# Mutating a minibinder against a TonB C-terminal domain-containing protein

The target is a TonB C-terminal domain-containing protein from Hymenobacter.

Target sequence: MNYLPALLLLLGWLPAPAQTIVLPSGEYLDTTSARNPACASAGWARYYNVQGKYPRSSSTLTQEAQAFLQRRPAAYAGSGYVTFRFAVDCAGHRQPQVQVLQTDAQYQPMHFRPELVAALYTYFQTLTEWRLGTVQHVPVNYLAYLTFKLQNGKVVAVVP

Starting binder sequence: EEFTEEERELQERLKGAMKAMRSASGNDRYDGEMFLDMFDDFLELEGSDSSPSGSRRYSPETRQKMRRWAEKALEELRRQ

A model of the two together, with the target as the first chain:
Amino acid sequence: MNYLPALLLLLGWLPAPAQTIVLPSGEYLDTTSARNPACASAGWARYYNVQGKYPRSSSTLTQEAQAFLQRRPAAYAGSGYVTFRFAVDCAGHRQPQVQVLQTDAQYQPMHFRPELVAALYTYFQTLTEWRLGTVQHVPVNYLAYLTFKLQNGKVVAVVP
Amino acid sequence: EEFTEEERELQERLKGAMKAMRSASGNDRYDGEMFLDMFDDFLELEGSDSSPSGSRRYSPETRQKMRRWAEKALEELRRQ
């Protein structure tokens, strides 16, 4: 017998505390805490409760990131993953606070060259089409992620 | 639930990703929530090594099996 749907209904939607993102331990590229006053009372949803977070496909983002990096003079190195974690507010605006996760291809902790991470972050900052999140037609704040897969300093996949 | 050899290999890589997400966050409250939020992303990343068109390497059935496993594993971690 599967109680997951019923349990999710009972536990799954409670208003989060104020929209301020708590700064957990970890590495941050930007710790700026900005609040949209119109979203102060809005709830929070997990990414998977919001229909698609970005309107561009993985293949499109991959091609764009590759082109962006090719215009840069630096040669990069390293293989693994870089993930940016951030919030999108109830009006659809990406918040400036950004956590970064870096691993090798076996998901072990690693740091890429700072120049590569900065280039990926600059590309990430050009992305402005984050979707409005809703729960039962009510706008909410939500957490989102953008992951870059890297091989020998080259972007081979971007997953929104 | 029975897994094929390919599914067991995928499961082992997903265990690594789950561990990395917990370690990188530095906060056990991010235990499984971050991994579940990124579950489809991890499946997409794992499929990309096959070919650009292989980003959908894993069937919907395999993806559901992995998600059920991941949810159970993360629920168990919360009880600890």

All structures and changes in binding described here are computed predictions, not measurements.

## 1. A24S/Y30F/D49S/R57F

As far as binding the target goes, A24S/Y30F/D49S/R57F is predicted to be detrimental. It adds a hydroxyl to binder helix 1 and removes a hydroxyl and two charges from the loops. Neither mutant nor starting design can be placed reliably on the target, so contacts cannot explain the loss. The starting design remains the reference.

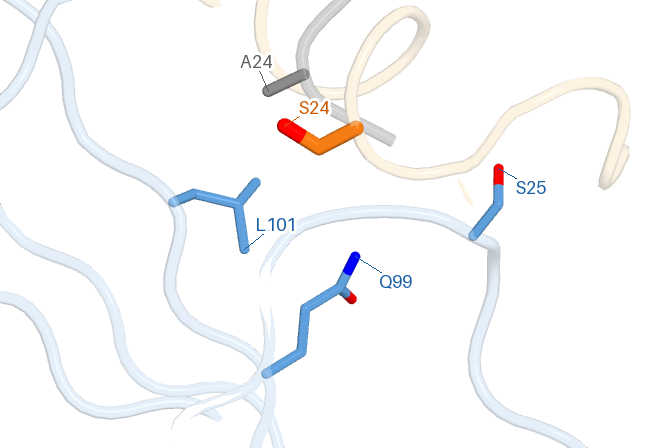
A24S near target Ser25, Gln99 and Leu101, with the old side chain gray, the new one orange and target residues blue. Only one of the repeated predictions is pictured each time, with dashes for its possible hydrogen bonds; the text follows the consensus of the predictions, so the two can differ.

## 2. R13K

R13K is expected to leave the binder about as potent as the reference. Lysine preserves the positive charge in helix 1, and the binding mode stays uncertain. The mutation is not kept.

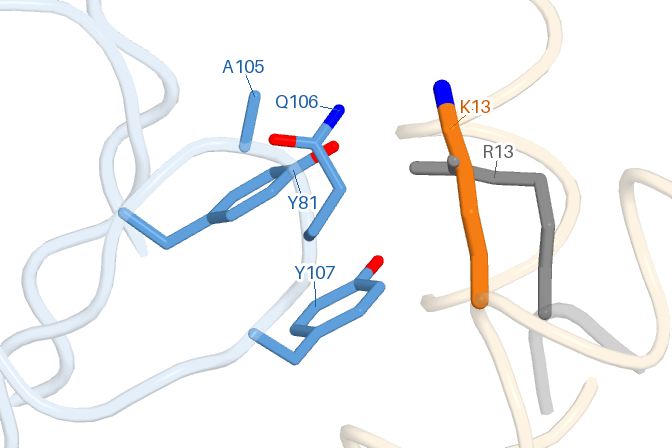
R13K with target Tyr81, Ala105, Gln106 and Tyr107.

## 3. Y30F/M34L/E46A/Q64E

The Y30F/M34L/E46A/Q64E form of the binder is predicted to grip the target less tightly. A loop loses a hydroxyl, helix 2 gains a branched side chain and loses an acid, and helix 3 gains an acid. No dependable complex shows which change matters, and the reference stands.

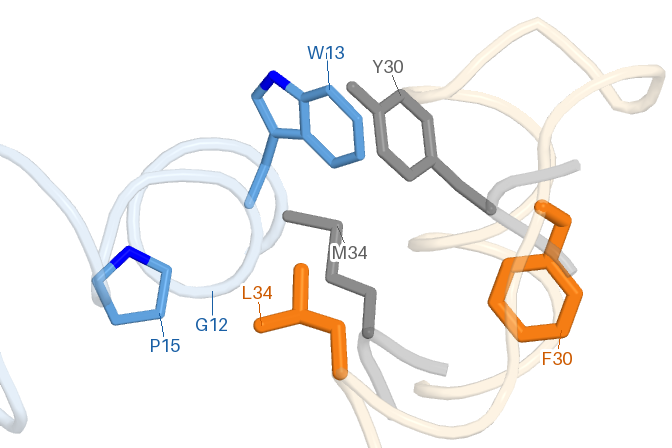
M34L and Y30F with target Gly12, Trp13 and Pro15.

## 4. G26S/M34F/D37F/E46M

For predicted binding, G26S/M34F/D37F/E46M is detrimental. It replaces a flexible loop glycine and makes helix 2 considerably more hydrophobic. The added nonpolar surface yields no well-defined interface, and the mutant is dropped.

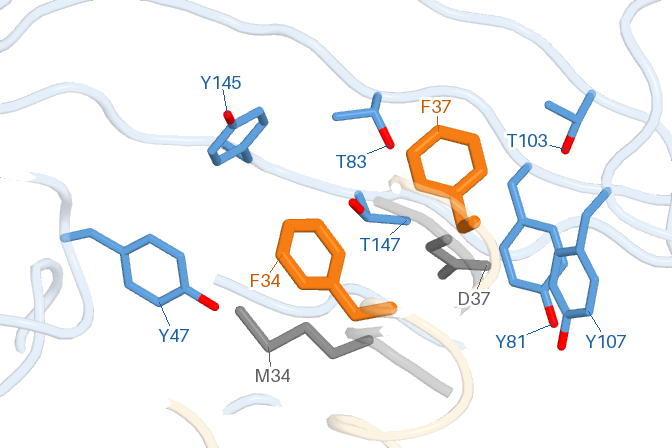
D37F and M34F with target residues including Tyr47, Tyr81, Tyr107 and Tyr145.

## 5. L45Y

L45Y is expected to render the binder less potent than the reference. A larger aromatic side chain replaces leucine in helix 2, but the binder's placement is unresolved with either, leaving the cause open. Leu45 stays.

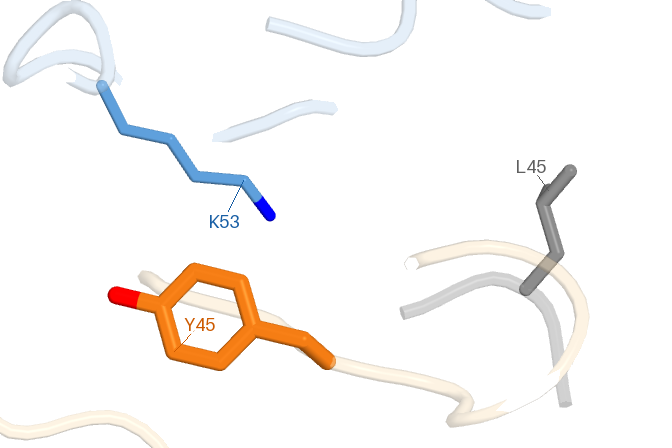
L45Y with target Lys53.

## 6. M34E

The M34E form is predicted to grip the target far more tightly. With methionine at this helix 2 position the binder has no settled placement, and with glutamate it acquires one. Binder Glu34 forms a salt bridge with target Arg46, hydrogen-bonds to target Tyr145 and lies against target Tyr48.

A carboxylate can pair with an arginine and accept a hydrogen bond from a tyrosine, whereas methionine offers mainly nonpolar surface. These interactions probably anchor the helix. This mutant becomes the reference.

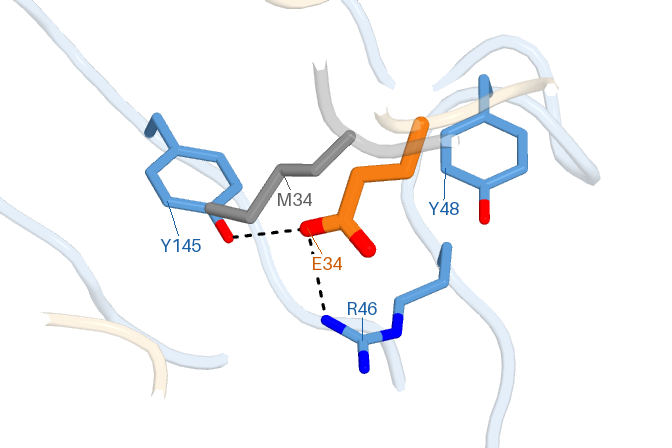
M34E with target Arg46, Tyr48 and Tyr145.

## 7. E34K

As far as predicted binding goes, E34K is highly detrimental. It removes the carboxylate that engages target Arg46 and Tyr145, and the binder loses its defined position. Lysine is also long and polar, so the result suggests that this site needs a negative charge. Glu34 is retained.

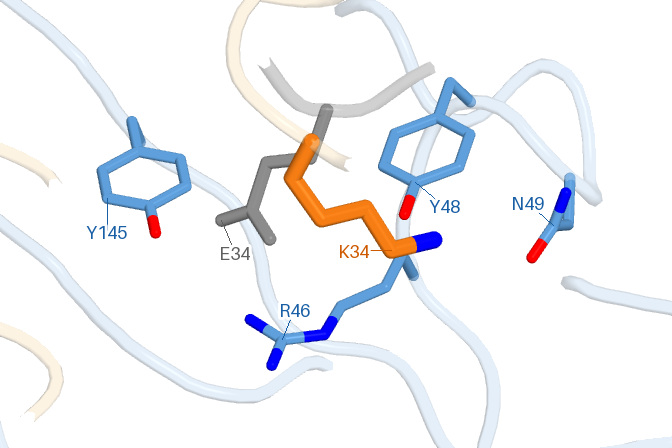
E34K with target Arg46, Tyr48, Asn49 and Tyr145.

## 8. D37H/S48A

D37H/S48A is expected to make the binder more potent than the reference. In helix 2, Asp37 contacts and hydrogen-bonds to target Tyr47, while His37 rests against target Tyr48 instead. In the loop, Ala48 keeps the backbone hydrogen bond to target Lys149 and adds a nonpolar contact with target Val156.

Elsewhere, binder Glu46 gains a backbone hydrogen bond to target Lys149, and binder Ser50 a hydrogen bond to target Gln151. Those from binder Arg13 to target Ala105 and binder Ala24 to target Gln99 disappear. Neither mutation can be credited alone, and both enter the new reference.

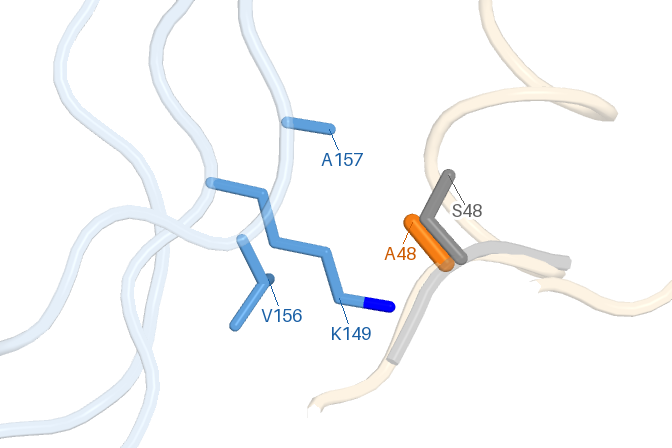
S48A with target Lys149, Val156 and Ala157.

## 9. A48Y

The A48Y form is modelled as holding the target less tightly. The binder loop keeps its backbone hydrogen bond to target Lys149, but the side chain now meets target Ala157 rather than Val156. A small residue may fit better where the backbone runs so close to a target strand. Ala48 stays.

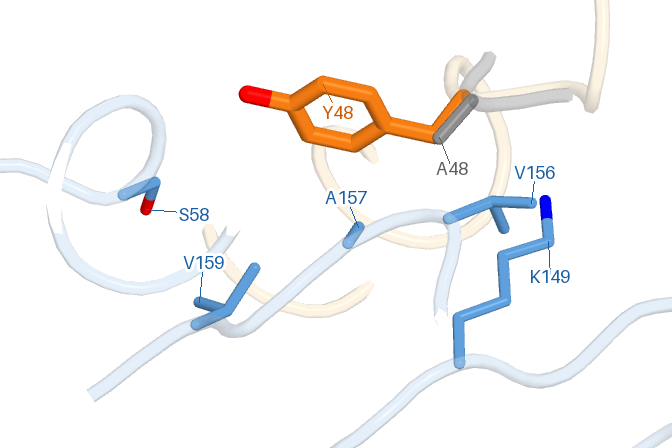
A48Y with target residues including Lys149, Val156 and Ala157.

## 10. R13K/F39A

In terms of computed binding, R13K/F39A is strongly detrimental. The mutant has no reliable binding mode. In the reference, binder Arg13 only grazes target Ala105 and Tyr107, and Phe39 in helix 2 makes no lasting target contact, so direct contacts explain little. Phe39 might support the binder's own fold, though its effect is not isolated. Neither mutation is kept.

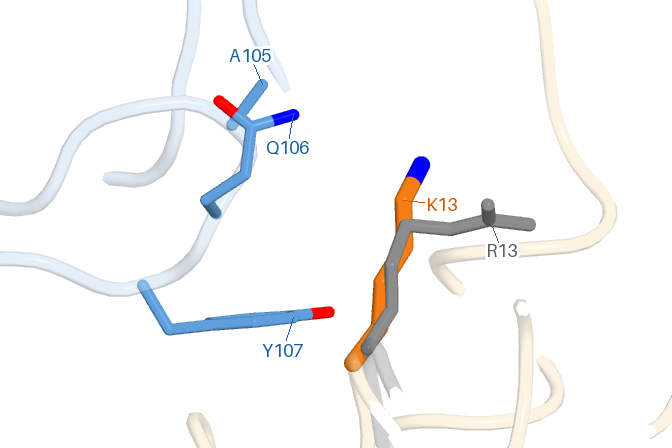
R13K with target Ala105, Gln106 and Tyr107.

## 11. A24Q/S25Q

A24Q/S25Q is predicted to leave the binder roughly as potent as the reference. In helix 1, Gln24 still touches target Leu101 but lacks the backbone hydrogen bond from Ala24 to target Arg85. Gln25 leans on that arginine, whereas Ser25 only brushes target Pro24. The binder shifts, and gains and losses may cancel. The reference is unchanged.

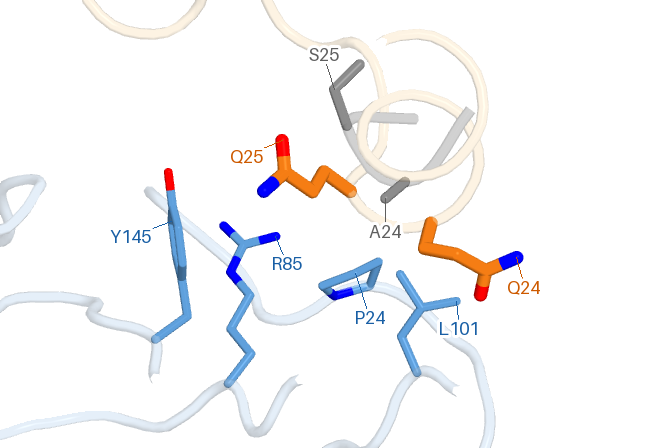
A24Q and S25Q with target Pro24, Arg85, Leu101 and Tyr145.

## 12. E34Y/E46L

The E34Y/E46L form is expected to grip the target far less tightly. Helix 2 loses two acids, and no clear placement remains. Tyrosine cannot reproduce the salt bridge from binder Glu34 to target Arg46, nor can leucine reproduce the side-chain hydrogen bond from binder Glu46 to target Tyr107. The result fits a need for Glu34, but either mutation may contribute. Both glutamates stay.

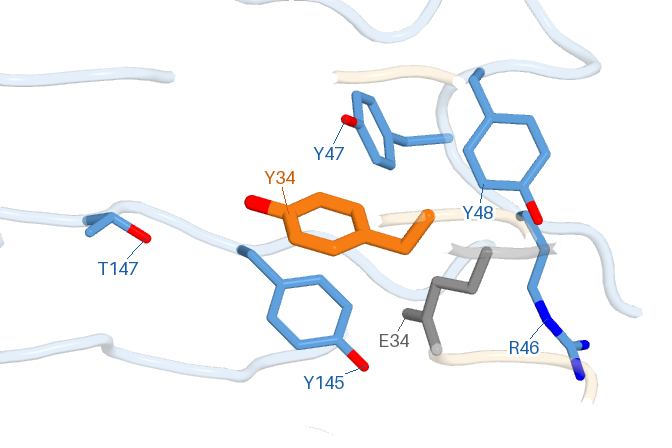
E34Y with target residues including Arg46, Tyr48 and Tyr145.

## 13. R13K/F42A

For binding the target, R13K/F42A is predicted to be very detrimental. Binder position 13 stays at the fringe of the interface, but Ala42 in helix 2 loses the contact that Phe42 makes with target Tyr107. The binder shifts, its Glu34 parts from target Tyr145, and its Glu46 loses the backbone hydrogen bond to target Lys149. The phenyl ring plausibly keeps helix 2 seated, although R13K may contribute. The mutant is discarded.

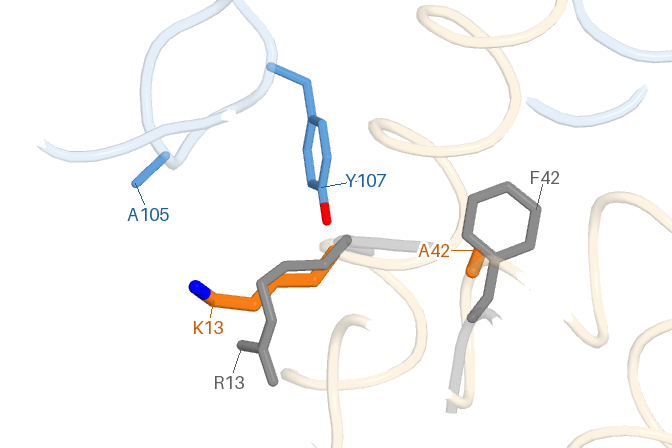
R13K and F42A with target Ala105 and Tyr107.

## 14. R13K/D28E/R29P/S50E

R13K/D28E/R29P/S50E is computed to render the binder more potent than the reference. Loop residue Glu50 keeps the backbone hydrogen bond to target Gln151, trades serine's side-chain bond to that residue for one to target Asn152, and lies along target Gln151 and Val156. Its longer reach may suit this site.

The other new residues make only glancing contacts: Lys13 with target Gln106 and Tyr107, Glu28 with target Arg46, and Pro29 with target Gly12 and Trp13. As the binder shifts, its Met21 meets target Tyr145, against which Glu34 no longer packs. Binder Asp31 gains a hydrogen bond to target Tyr48, and the Ala24 backbone regains one to target Gln99.

All four mutations pass into the reference, with their separate effects unknown. Since Lys13 is tolerated here, F39A and F42A are the likelier causes of the losses in mutants 10 and 13.

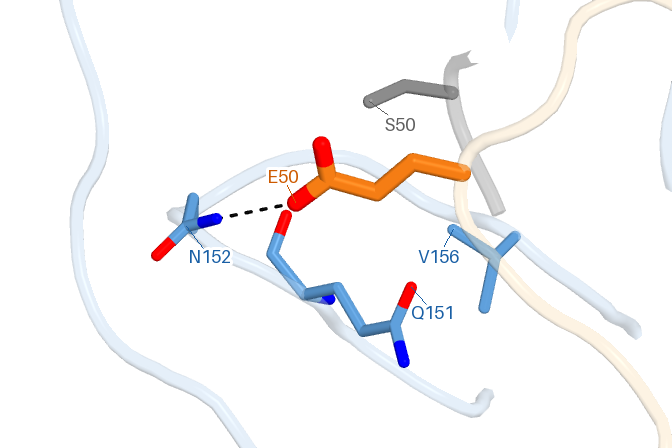
S50E with target Gln151, Asn152 and Val156.

## 15. F35V/L45F

The F35V/L45F form is predicted to hold the target much less tightly. Both mutations lie in helix 2, and the mutant has no convincing placement. Binder Leu45 nestles among target Tyr81, Thr147, Ala157 and Val159, while Phe35 only skims target Leu7 and Leu10. An aromatic ring may be too bulky at position 45, consistent with L45Y, but valine's poor helix propensity could also matter. The reference stands.

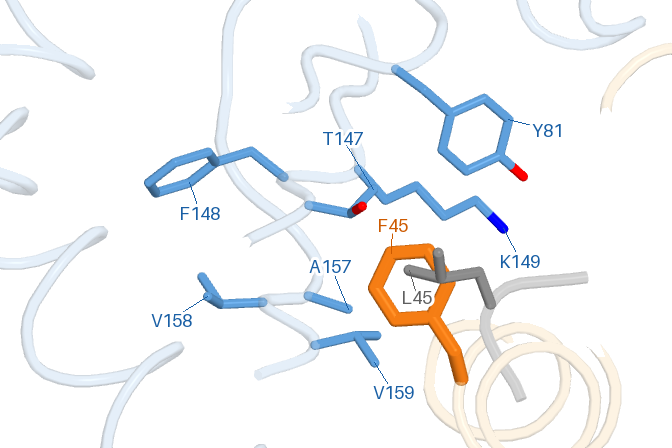
L45F with target residues including Tyr81, Thr147, Ala157 and Val159.

## 16. K13N

As far as modelled binding goes, K13N is detrimental. Binder Lys13 lightly touches target Gln106 and Tyr107, whereas Asn13 hydrogen-bonds to target Lys149 and contacts target Ala157. These contacts belong to a different binding mode, apparently a less favorable one overall. Lys13 is retained.

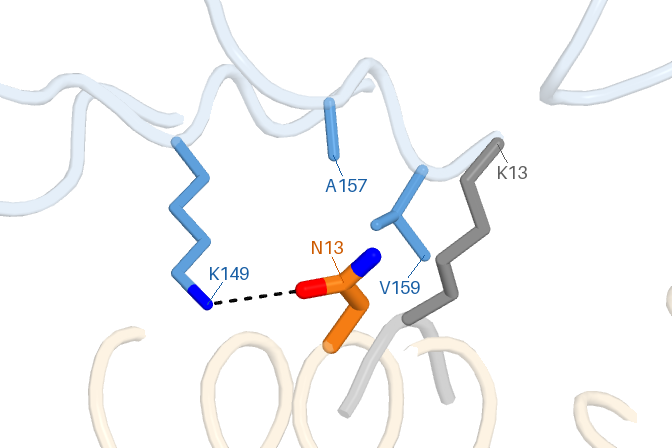
K13N with target Lys149, Ala157 and Val159.

## 17. K19L/R22Y/D31E/F42V

K19L/R22Y/D31E/F42V is expected to make the binder far less potent than the reference. Positions 19 and 22 in helix 1 have little or no target contact before or after. Loop residue Glu31 keeps the hydrogen bond to target Tyr48 but no longer packs against it. Val42 scarcely reaches target Tyr107, whereas Phe42 rests on both that residue and target Thr147.

Binder Leu45 also loses target Ala157, and binder Glu50 loses its packing with target Gln151 and its bond to Asn152. As with F42A, shrinking position 42 is a plausible but unisolated cause. None of these mutations is kept.

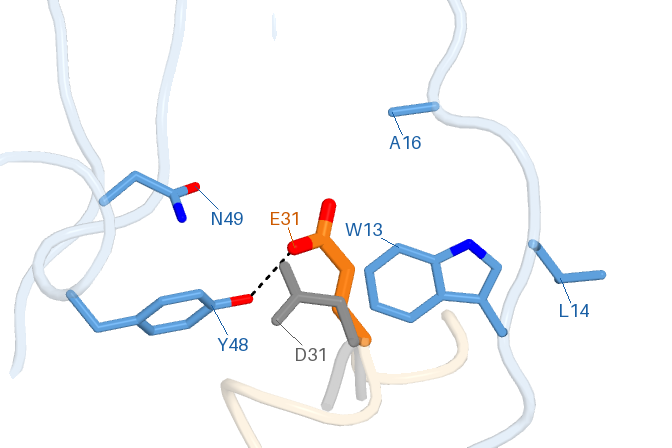
D31E with target residues including Trp13, Tyr48 and Asn49.

## 18. K15F/P29R

The K15F/P29R form is predicted to grip the target less tightly. In helix 1, Phe15 extends lysine's contact with target Ala6 to Pro5 and Leu9. Loop residue Arg29 lies against target Ala16, replacing proline's light contact with Gly12 and Trp13, and binder Glu34 gains a backbone hydrogen bond to target Tyr48. The added contacts do not explain the decline, though losing proline may loosen the loop. The reference is unchanged.

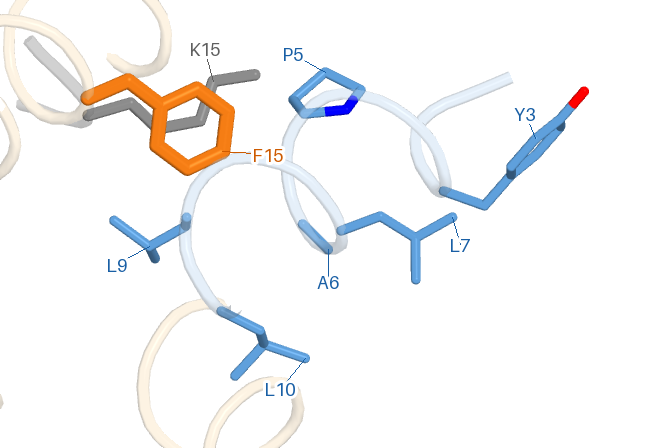
K15F with target residues including Pro5, Ala6 and Leu9.

## Final design and what the predictions favor

The best design is mutant 14, which carries R13K/D28E/R29P/M34E/D37H/S48A/S50E relative to the start and is predicted to bind far better.

Final binder sequence: EEFTEEERELQEKLKGAMKAMRSASGNEPYDGEEFLHMFDDFLELEGADESPSGSRRYSPETRQKMRRWAEKALEELRRQ

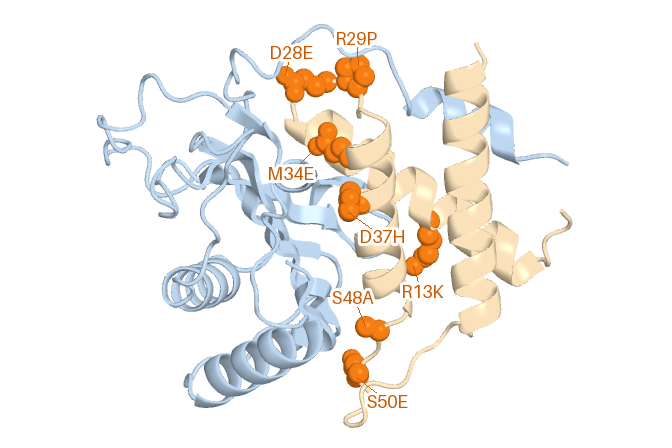
The final complex, with the target pale blue, the binder pale orange and side chains that differ from the start as orange spheres.

The predictions most clearly favor glutamate at binder position 34, facing target Arg46, Tyr48 and Tyr145. Further along helix 2, they appear to favor a large aromatic residue at 42, against target Tyr107 and Thr147, and leucine at 45, among target Tyr81, Ala157 and Val159. That evidence comes mostly from combined mutations.

Around this core, the favored design sets binder Asp31 and His37 against target Tyr48, and binder Glu46 hydrogen-bonds to target Tyr81 and Tyr107. The binder backbone at 45, 46, 48 and 50 bonds to target Lys149 or Gln151, with a small side chain preferred at 48 and glutamate possibly helpful at 50. Binder Met21 on target Tyr145, and Trp69 on target Tyr3 and Leu7, add packing that no mutant tests.

The predictions argue against positive or hydrophobic residues at 34, aromatic rings at 45 or 48, and asparagine at 13. Shrinking binder Phe42 or Phe39 also looks unfavorable, even though Phe39 has no lasting contact with the target.